Shaping a nanobody against a bacterial Ada metal-binding domain protein

The target was a bacterial protein containing an Ada DNA repair metal-binding domain, with this sequence: MIQHSEIERLALYSKLKNAEILFAGNQKLRIYGRLNCTSGKRMLKKNRVFFRNEAEALALQYRPCGHCMKSAYLKWKNATT

The starting binder was a nanobody: QVQLVESGGGSVQAGGSLRLSCAASGSIFSTYIMAWFRQAPGKGREGVAVIISEGMYGDAVKGRFTISQDNAKNTLYLQMNSLKPEDTAMYYCAALNYLKFLIPSTLPDAADYWGQGTQVTVSS

The predicted pose of the binder on its target:
């Protein structure tokens, strides 16, 4: 997990361009979503984190976003409730 | 009852392609994390690809294999390109228990259901 506030701008750009980061998350809400999720664009930089993949986000107890990841969200909901 | 039935295996020359399918019954795709495993002779089962929303791949197949699923058809796919003799194995469709997947363990231990397997043979 990479905190947006702690990564250098050029390093972040490189990781995004090389697909080394595929998901973003809200550290306060513990929700992860796709990088292009419109629901996440209002997130404060201090709350934004990045994940290599979904397994990393789930291992850190983040849940899928209900907007941009409906299928994954339903799997999570069915398994945890 | 949960049933997983693989198809699409066969023999192919190195550099060729195959597409595996796994038909699943019931609500398996709405509850389980779907995956492909393989087992070469004399070896344990190893994870090939896992899908939740995007594919995650083992290093040996990354860039060559693509996992996908069609929820309307209750079917899991594995597109296998640029095949190598080292890819020769029995390939298994598996349904991983979501909560077991979250616990640090070997990936096969997370599987609640396995298909019977389909053989893939790659000749040089």
């Amino acid at each position: 997990m990479i905190q947006h506030s702690e990564i250098e701008r050029l390093a972040l750009y490189s990781k995004l361009k090389n697909a080394e980061i595929l998901f973003a998350g809200n550290q306060k809400l513990r929700i992860y979503g796709r990088l292009n999720c419109t629901s996440g664009k209002r997130m404060l930089k201090k709350n934004r984190v990045f994940f290599r993949n979904e397994a990393e986000a789930l291992a850190l107890q983040y849940r899928p976003c209900g907007h941009c990841m409906k299928s994954a969200y339903l799997k999570w909901k069915n398994a945890t409730t | 009852q949960v049933q997983l039935v693989e198809s699409g295996g066969g023999s192919v020359q190195a550099g060729g392609s195959l597409r595996l399918s796994c038909a699943a019954s019931g609500s398996i795709f709405s509850t389980y994390i779907m995956a492909w495993f393989r087992q070469a002779p004399g070896k344990g089962r190893e994870g090939v690809a896992v899908i939740i929303s995007e594919g995650m791949y083992g290093d040996a197949v990354k860039g060559r294999f693509t996992i996908s699923q069609d929820n309307a058809k209750n079917t899991l796919y594995l597109q296998m390109n640029s095949l190598k003799p080292e890819d020769t194995a029995m390939y298994y469709c598996a349904a991983l228990n979501y909560l077991k997947f979250l616990i640090p363990s070997t990936l096969p231990d997370a599987a609640d259901y396995w298909g019977q397997g389909t053989q893939v043979t790659v000749s040089s």

The site was largely helical, taking in target residues from Glu54 to Ala59 and from Ser71 to Thr80, with Phe23 on a strand and Arg34, Arg52 and Asn53 in loops. At the outset, the binder's CDR1 loop met Lys75 and Asn78, CDR2 lay around the target's Glu54, and CDR3 covered Ala55, Leu58 and Trp76. Numbering runs sequentially along each chain, without an antibody scheme. All structures and outcomes here were computed, and no affinity was measured. Each design was built on the best one so far, called the baseline, and compared with it. Mutations always refer to the binder.

The first design changed Tyr98 to Trp in CDR3 and was predicted to bind more tightly. Tyrosine had rested against the target's Leu58, Lys75, Trp76 and Ala79. Tryptophan gave up Ala79 but reached Pro64 and Ala72, suggesting that its larger ring filled this mostly nonpolar patch better. The gain came despite the loss of a salt bridge between binder Glu54 and target Arg34. Trp98 entered the baseline.

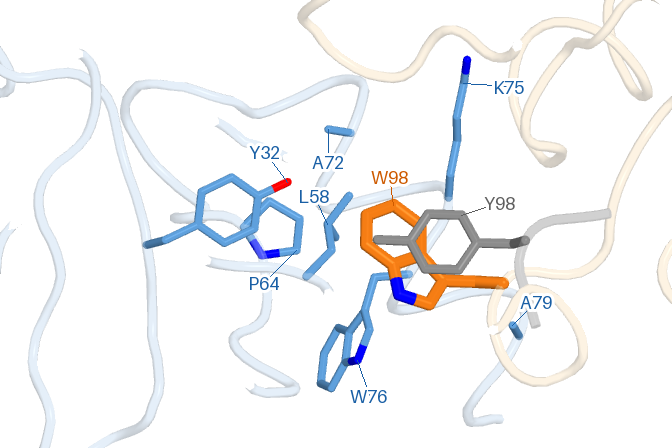
Tyr98 to Trp, with the old side chain in gray, the new one in orange and target residues, including Leu58, Pro64, Ala72 and Trp76, in blue. These views use one predicted model apiece and draw its polar contacts as dashes; only those that persist from model to model count as bonds in the text.

Thr31 to Arg, in CDR1, was predicted to strengthen binding. Threonine had simply leaned on the target's Asn78, whereas arginine kept that contact and added a backbone hydrogen bond to it. No salt bridge appeared, so the benefit may have come from how the loop sat against the helix. Arg31 was kept.

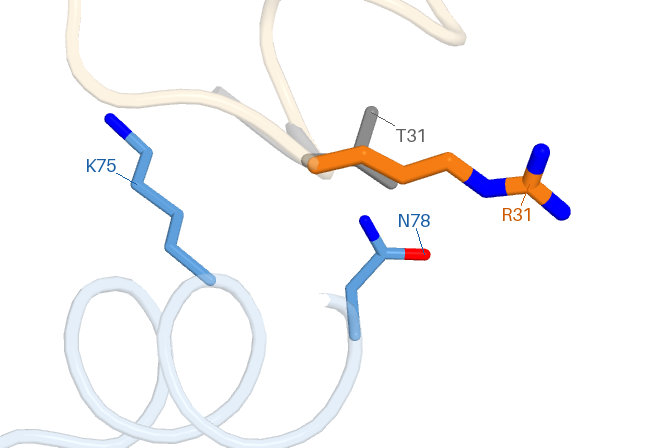
Thr31 to Arg beside target Lys75 and Asn78.

Next door, Ser30 to Thr left predicted binding about the same. Both residues only grazed the target's Leu74 and Lys75, so the extra methyl group apparently had little to press against. Serine stayed.

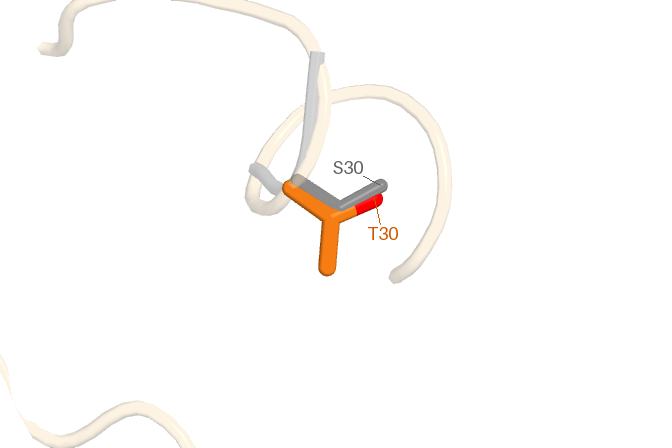
Ser30 to Thr, with no target residue near enough to be drawn.

With Ser53 to Ala in CDR2, the design outperformed the baseline in silico. Removing the hydroxyl cost a hydrogen bond to the target's Glu54, but the backbone bond to that residue survived, and alanine settled against Phe23. Binder Ile103 also gained contact with Leu58. A hydroxyl must shed water to enter an interface, and this one may not have repaid that cost. Ala53 was carried forward.

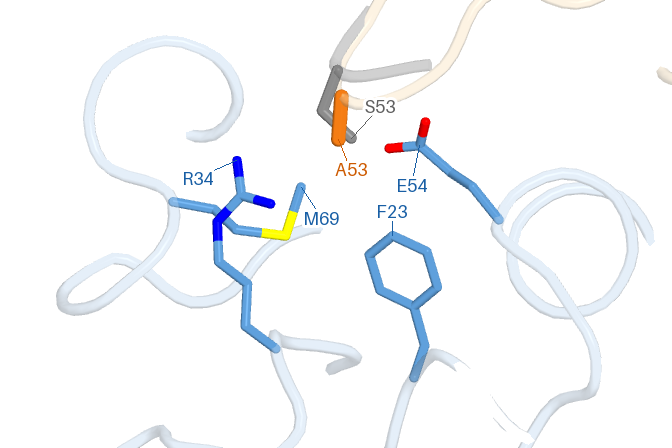
Ser53 to Ala among target Phe23, Arg34, Glu54 and Met69.

Ile103 to Tyr, in CDR3, made no appreciable difference by the score. Isoleucine had lain against the target's Ala55, Leu58 and Ala59, while tyrosine merely brushed Gln61. Since giving up that packing cost so little, it probably contributed little net benefit. The baseline was unchanged.

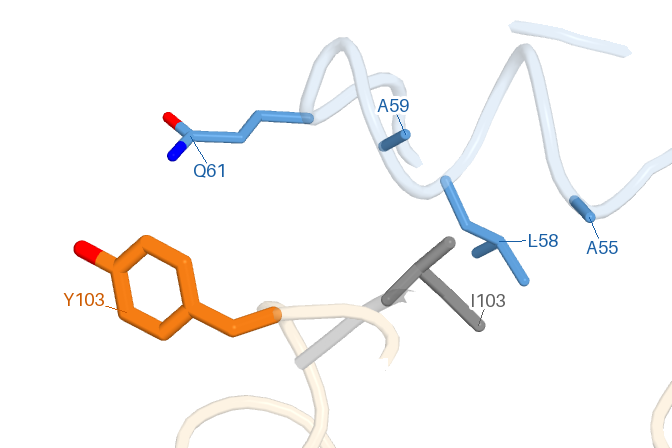
Ile103 to Tyr near target Ala55, Leu58, Ala59 and Gln61.

The next design combined Met56 to Arg in CDR2 with Leu99 to Phe, Leu102 to Val and Ile103 to Gly in CDR3, and it was superior by the score. Position 56 moved from the target's Ala55 and Leu58 to the polar Asn53. Position 99 kept Ala79 and exchanged Thr80 for Trp76, a plausible partner for an aromatic ring. Val102, like the leucine before it, made little contact, and Gly103 surrendered the isoleucine's packing. In CDR1, Phe29 and Ser30 gained backbone hydrogen bonds to target Lys75 and Asn78, while Arg31 lost its own. No single mutation could be credited, and all four joined the baseline.

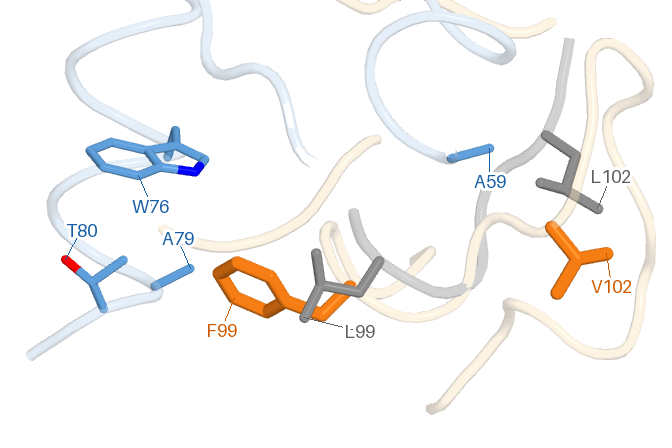
Leu99 to Phe and Leu102 to Val near target Ala59, Trp76, Ala79 and Thr80, with the old binder laid onto the new pose.

Gly103 to Leu was predicted to weaken binding. Leucine restored packing against the target's Ala55, Leu58 and Ala59, which glycine had hardly reached. However, the neighboring binder Pro104 lost its contact with Arg52 and its backbone hydrogen bond to Asn53. Glycine's small size or backbone freedom may have let the loop place that proline, so it was retained.

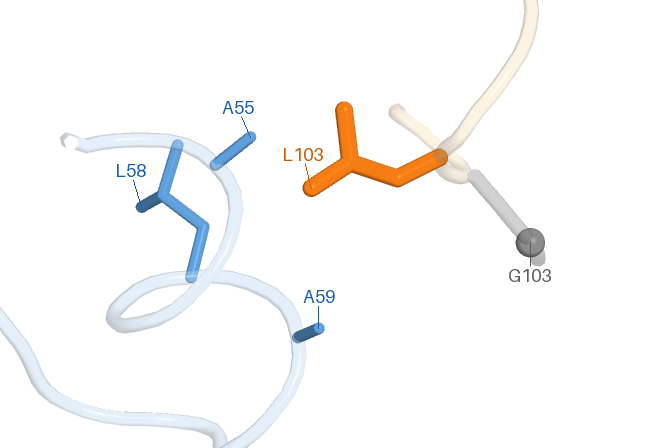
Gly103 to Leu beside target Ala55, Leu58 and Ala59, with the old binder laid onto the new pose.

Reverting Arg31 to Thr, Arg56 to Met, Trp98 to Tyr and Gly103 to Ile together gave a design predicted to bind much more weakly. Tyr98 no longer reached the target's Leu58, Ala72 or Ala79. Thr31 still touched Asn78, Met56 returned to Ala55 and Leu58, and Ile103 met Ala55. The salt bridge from binder Glu54 to target Arg34, which had re-formed in the baseline, broke. The loss agreed with the earlier single mutations at 31 and 98, although it could not be apportioned. The baseline stood.

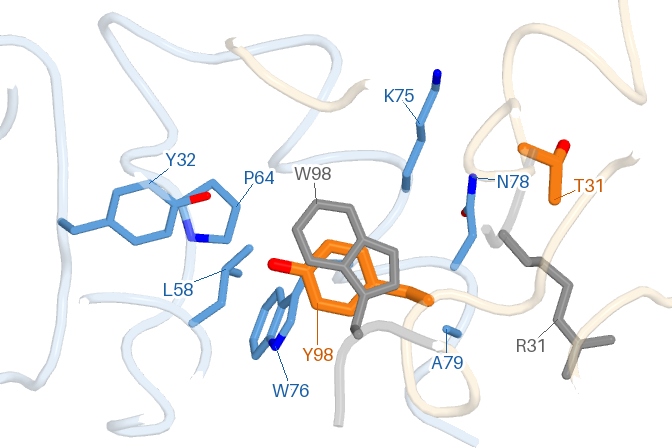
Trp98 to Tyr and Arg31 to Thr, with target residues including Leu58, Pro64, Trp76 and Asn78.

A design carrying Glu54 to Gln in CDR2, plus Phe101 to Tyr, Gly103 to Ser and Ser105 to Gly in CDR3, underperformed by a wide margin in silico. Neutral glutamine kept the backbone bond to the target's Glu54 but lost the salt bridge to Arg34 and the contact with Phe23. Tyr101 held Ala55 and Leu58 but not Ala59, and positions 103 and 105 made no lasting contact. The binder also shifted on the target, so the missing charge was only one possible cause. None of these mutations was kept.

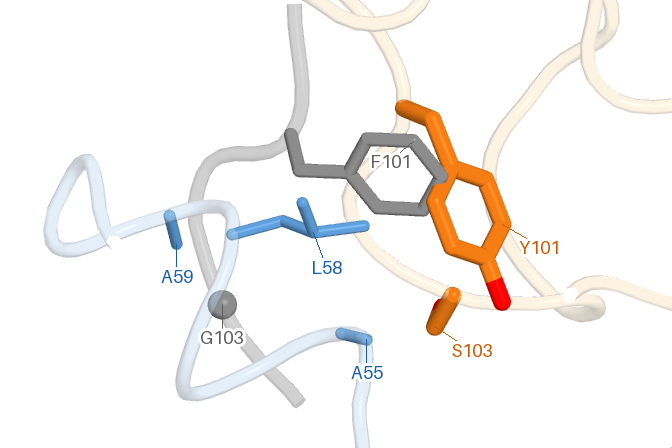
Phe101 to Tyr and Gly103 to Ser near target Ala55, Leu58 and Ala59.

Ser30 to Asp, Phe99 to Leu, Pro104 to Ala and Ser105 to Leu were together predicted to weaken binding greatly. Asp30 lacked the backbone bond to the target's Asn78, and Leu99 traded Trp76 for Thr80. Ala104 lost the proline's hold on Arg52 and Asn53, perhaps because the loop was less constrained, while Leu105 found no partner. With the salt bridge to Arg34 also gone, the damage spanned all three binder loops, and the design was set aside.

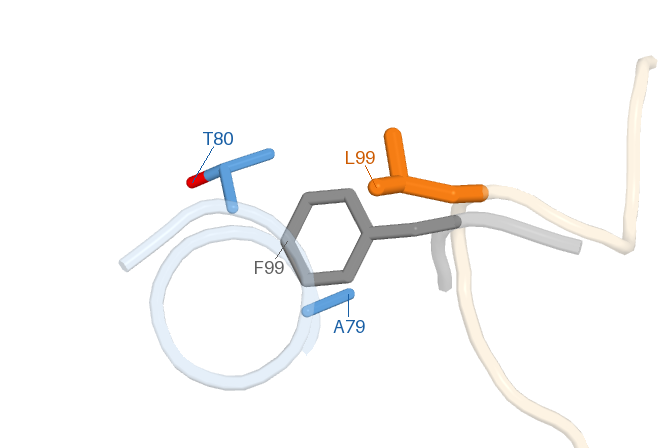
Phe99 to Leu beside target Ala79 and Thr80, with the old binder laid onto the new pose.

The combination of Tyr32 to Arg, Ala53 to Ile, Phe101 to Gln and Ser105 to Leu was inferior by the score and was dropped. Arg32 preserved the backbone bond to the target's Lys75, and Ile53 added packing against Phe23 and Glu54. Gln101, however, retained only a faint touch on Leu58, and Leu105 again had no steady contact. The binder's Glu54 lost its salt bridge and lay close to the target's Glu54, where the like charges may have repelled each other.

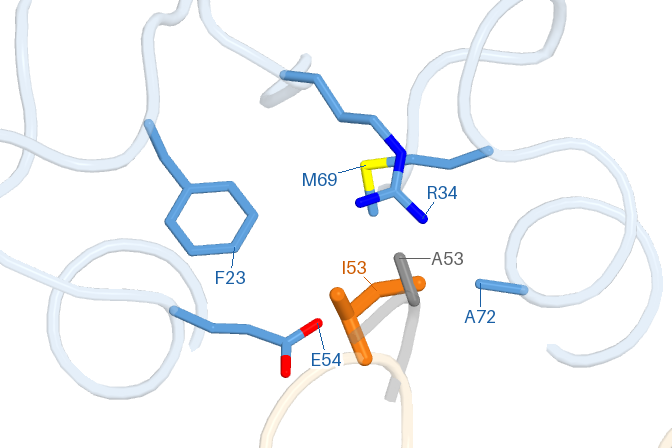
Ala53 to Ile among target Phe23, Arg34, Glu54, Met69 and Ala72.

Arg56 to Gln, on its own, was predicted to bind more weakly. Glutamine replaced the contact with the target's Asn53 by a hydrogen bond to its Glu54. Farther away, binder Tyr32 lost its backbone bond to Lys75, Trp98 left Ala72 and Phe101 left Ala59. The new bond apparently did not compensate for a looser fit elsewhere, and Arg56 remained.

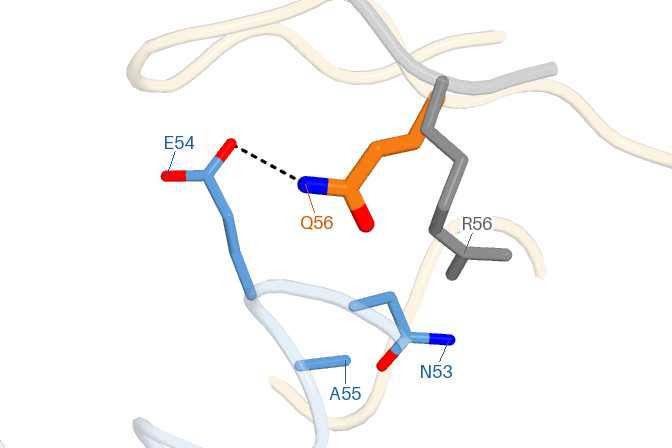
Arg56 to Gln beside target Asn53, Glu54 and Ala55.

Phe101 to Gln, now tested alone, underperformed in silico. The ring had covered the target's Ala55, Leu58 and Ala59, whereas glutamine made no persistent contact, and the salt bridge to Arg34 was lost too. Those nonpolar side chains offer an amide no hydrogen-bonding partner, which probably explains the preference. Phe101 stayed.

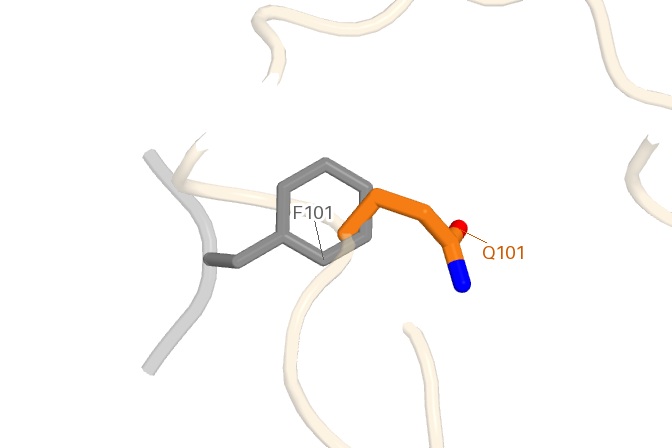
Phe101 to Gln, with the old binder laid onto the new pose and no target residue near enough to be drawn.

Ile52 to Trp, Ala53 to His, Trp98 to Met and Phe101 to Asp produced a design that was far inferior by the score and was discarded. It could not be placed reliably on the target, so its new contacts were unknown. Crowding beside the target's Glu54, the loss of the broad ring at 98 and a charge facing Leu58 were all plausible causes.

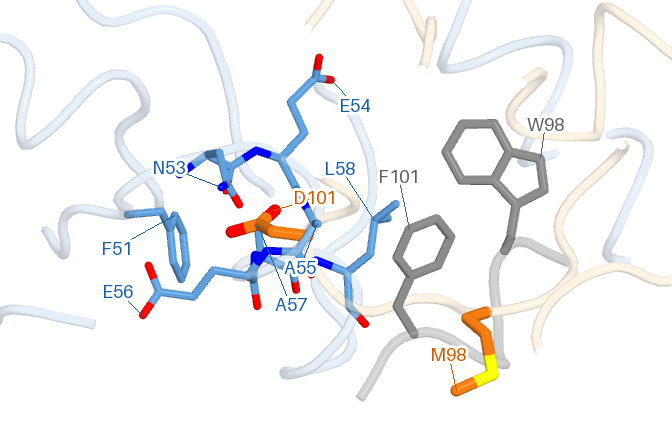
Trp98 to Met and Phe101 to Asp near target Glu54, Ala55 and Leu58, with the variant laid onto the earlier design's pose.

With Ile52 to Lys, Phe99 to Tyr, Val102 to Ile and Ser105 to Asn, the binder was predicted to bind far more weakly. Again its position on the target was uncertain. In the baseline, Ile52 had touched the target's Glu54 and Phe99 had met Trp76 and Ala79, while the other two were peripheral. Those contacts did not identify a cause, and the baseline was retained.

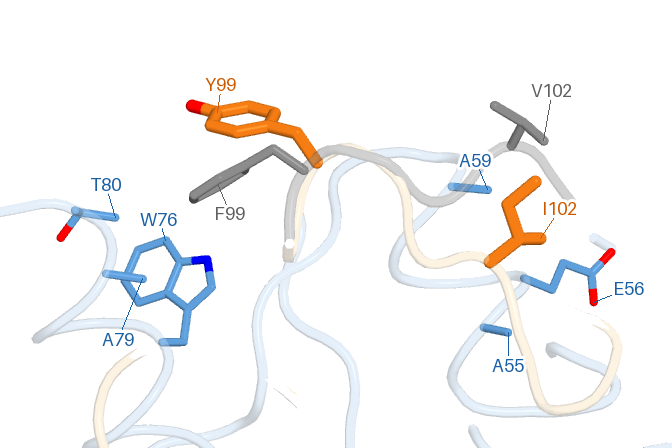
Phe99 to Tyr and Val102 to Ile near target Ala59, Trp76 and Ala79, with the variant laid onto the earlier design's pose.

The single mutation Arg31 to Glu was predicted to weaken binding sharply. Arginine had rested on the target's Asn78, but the variant yielded no trustworthy binding arrangement. Asn78 lies near the C-terminal end of a helix, where a negative charge tends to be unfavorable, though the contacts could not confirm that explanation. Arg31 was kept.

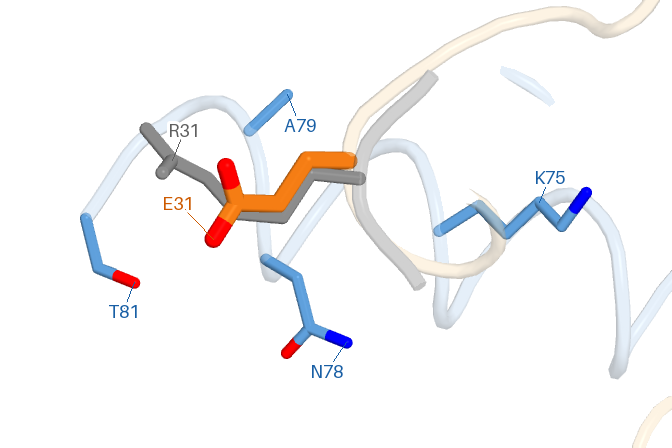
Arg31 to Glu near target Lys75, Asn78, Ala79 and Thr81, with the variant laid onto the earlier design's pose.

Ser30 to Leu performed about as well as the baseline in silico and was not adopted. Both residues made the backbone hydrogen bond to the target's Asn78. As with threonine earlier, the side chain seemed to matter little.

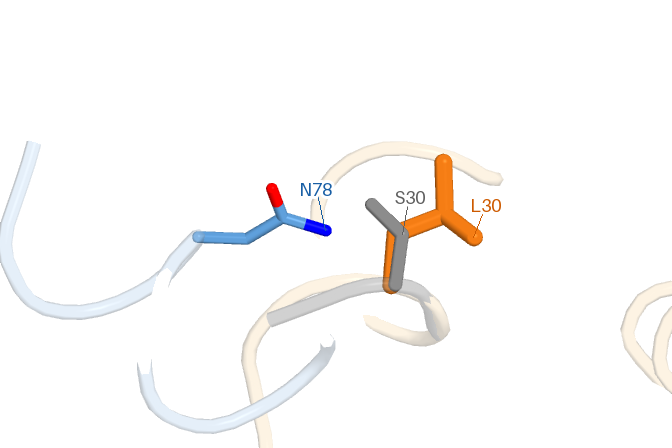
Ser30 to Leu beside target Asn78.

The best design overall was therefore the sixth, which carried Arg31, Ala53, Arg56, Trp98, Phe99, Val102 and Gly103. It had a confidently modelled interface and was predicted to bind far more tightly than the starting nanobody. Its sequence was: QVQLVESGGGSVQAGGSLRLSCAASGSIFSRYIMAWFRQAPGKGREGVAVIIAEGRYGDAVKGRFTISQDNAKNTLYLQMNSLKPEDTAMYYCAALNWFKFVGPSTLPDAADYWGQGTQVTVSS

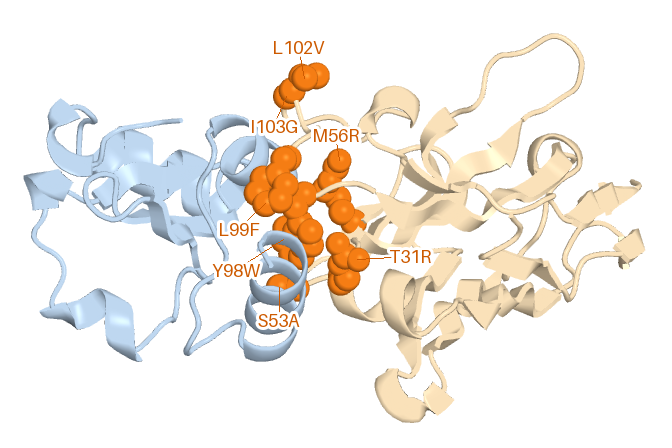
The whole final complex, with the target in pale blue, the binder in pale orange and the side chains that differ from the start as orange spheres.

For this target, the predictions favored aromatic CDR3 side chains over the nonpolar helical surface: tryptophan at 98, spanning Leu58, Pro64, Ala72 and Trp76, and phenylalanine at 101, over Ala55, Leu58 and Ala59. Phe99 against Trp76 and Pro104 against Arg52 and Asn53 also belonged to this interface, but were never tested alone. CDR1 held the target's Lys75 and Asn78 mainly through backbone hydrogen bonds, with arginine preferred at 31 and room for threonine or leucine at 30. In CDR2, the predictions favored alanine over serine at 53 and arginine over glutamine at 56. Binder Glu54 paired with target Arg34, though the need for that bridge was never isolated.

The changes to avoid, by these predictions, were glutamate at 31, a polar amide in place of the ring at 101, and leucine in place of glycine at 103, where extra local packing came at the expense of the neighboring proline's contacts.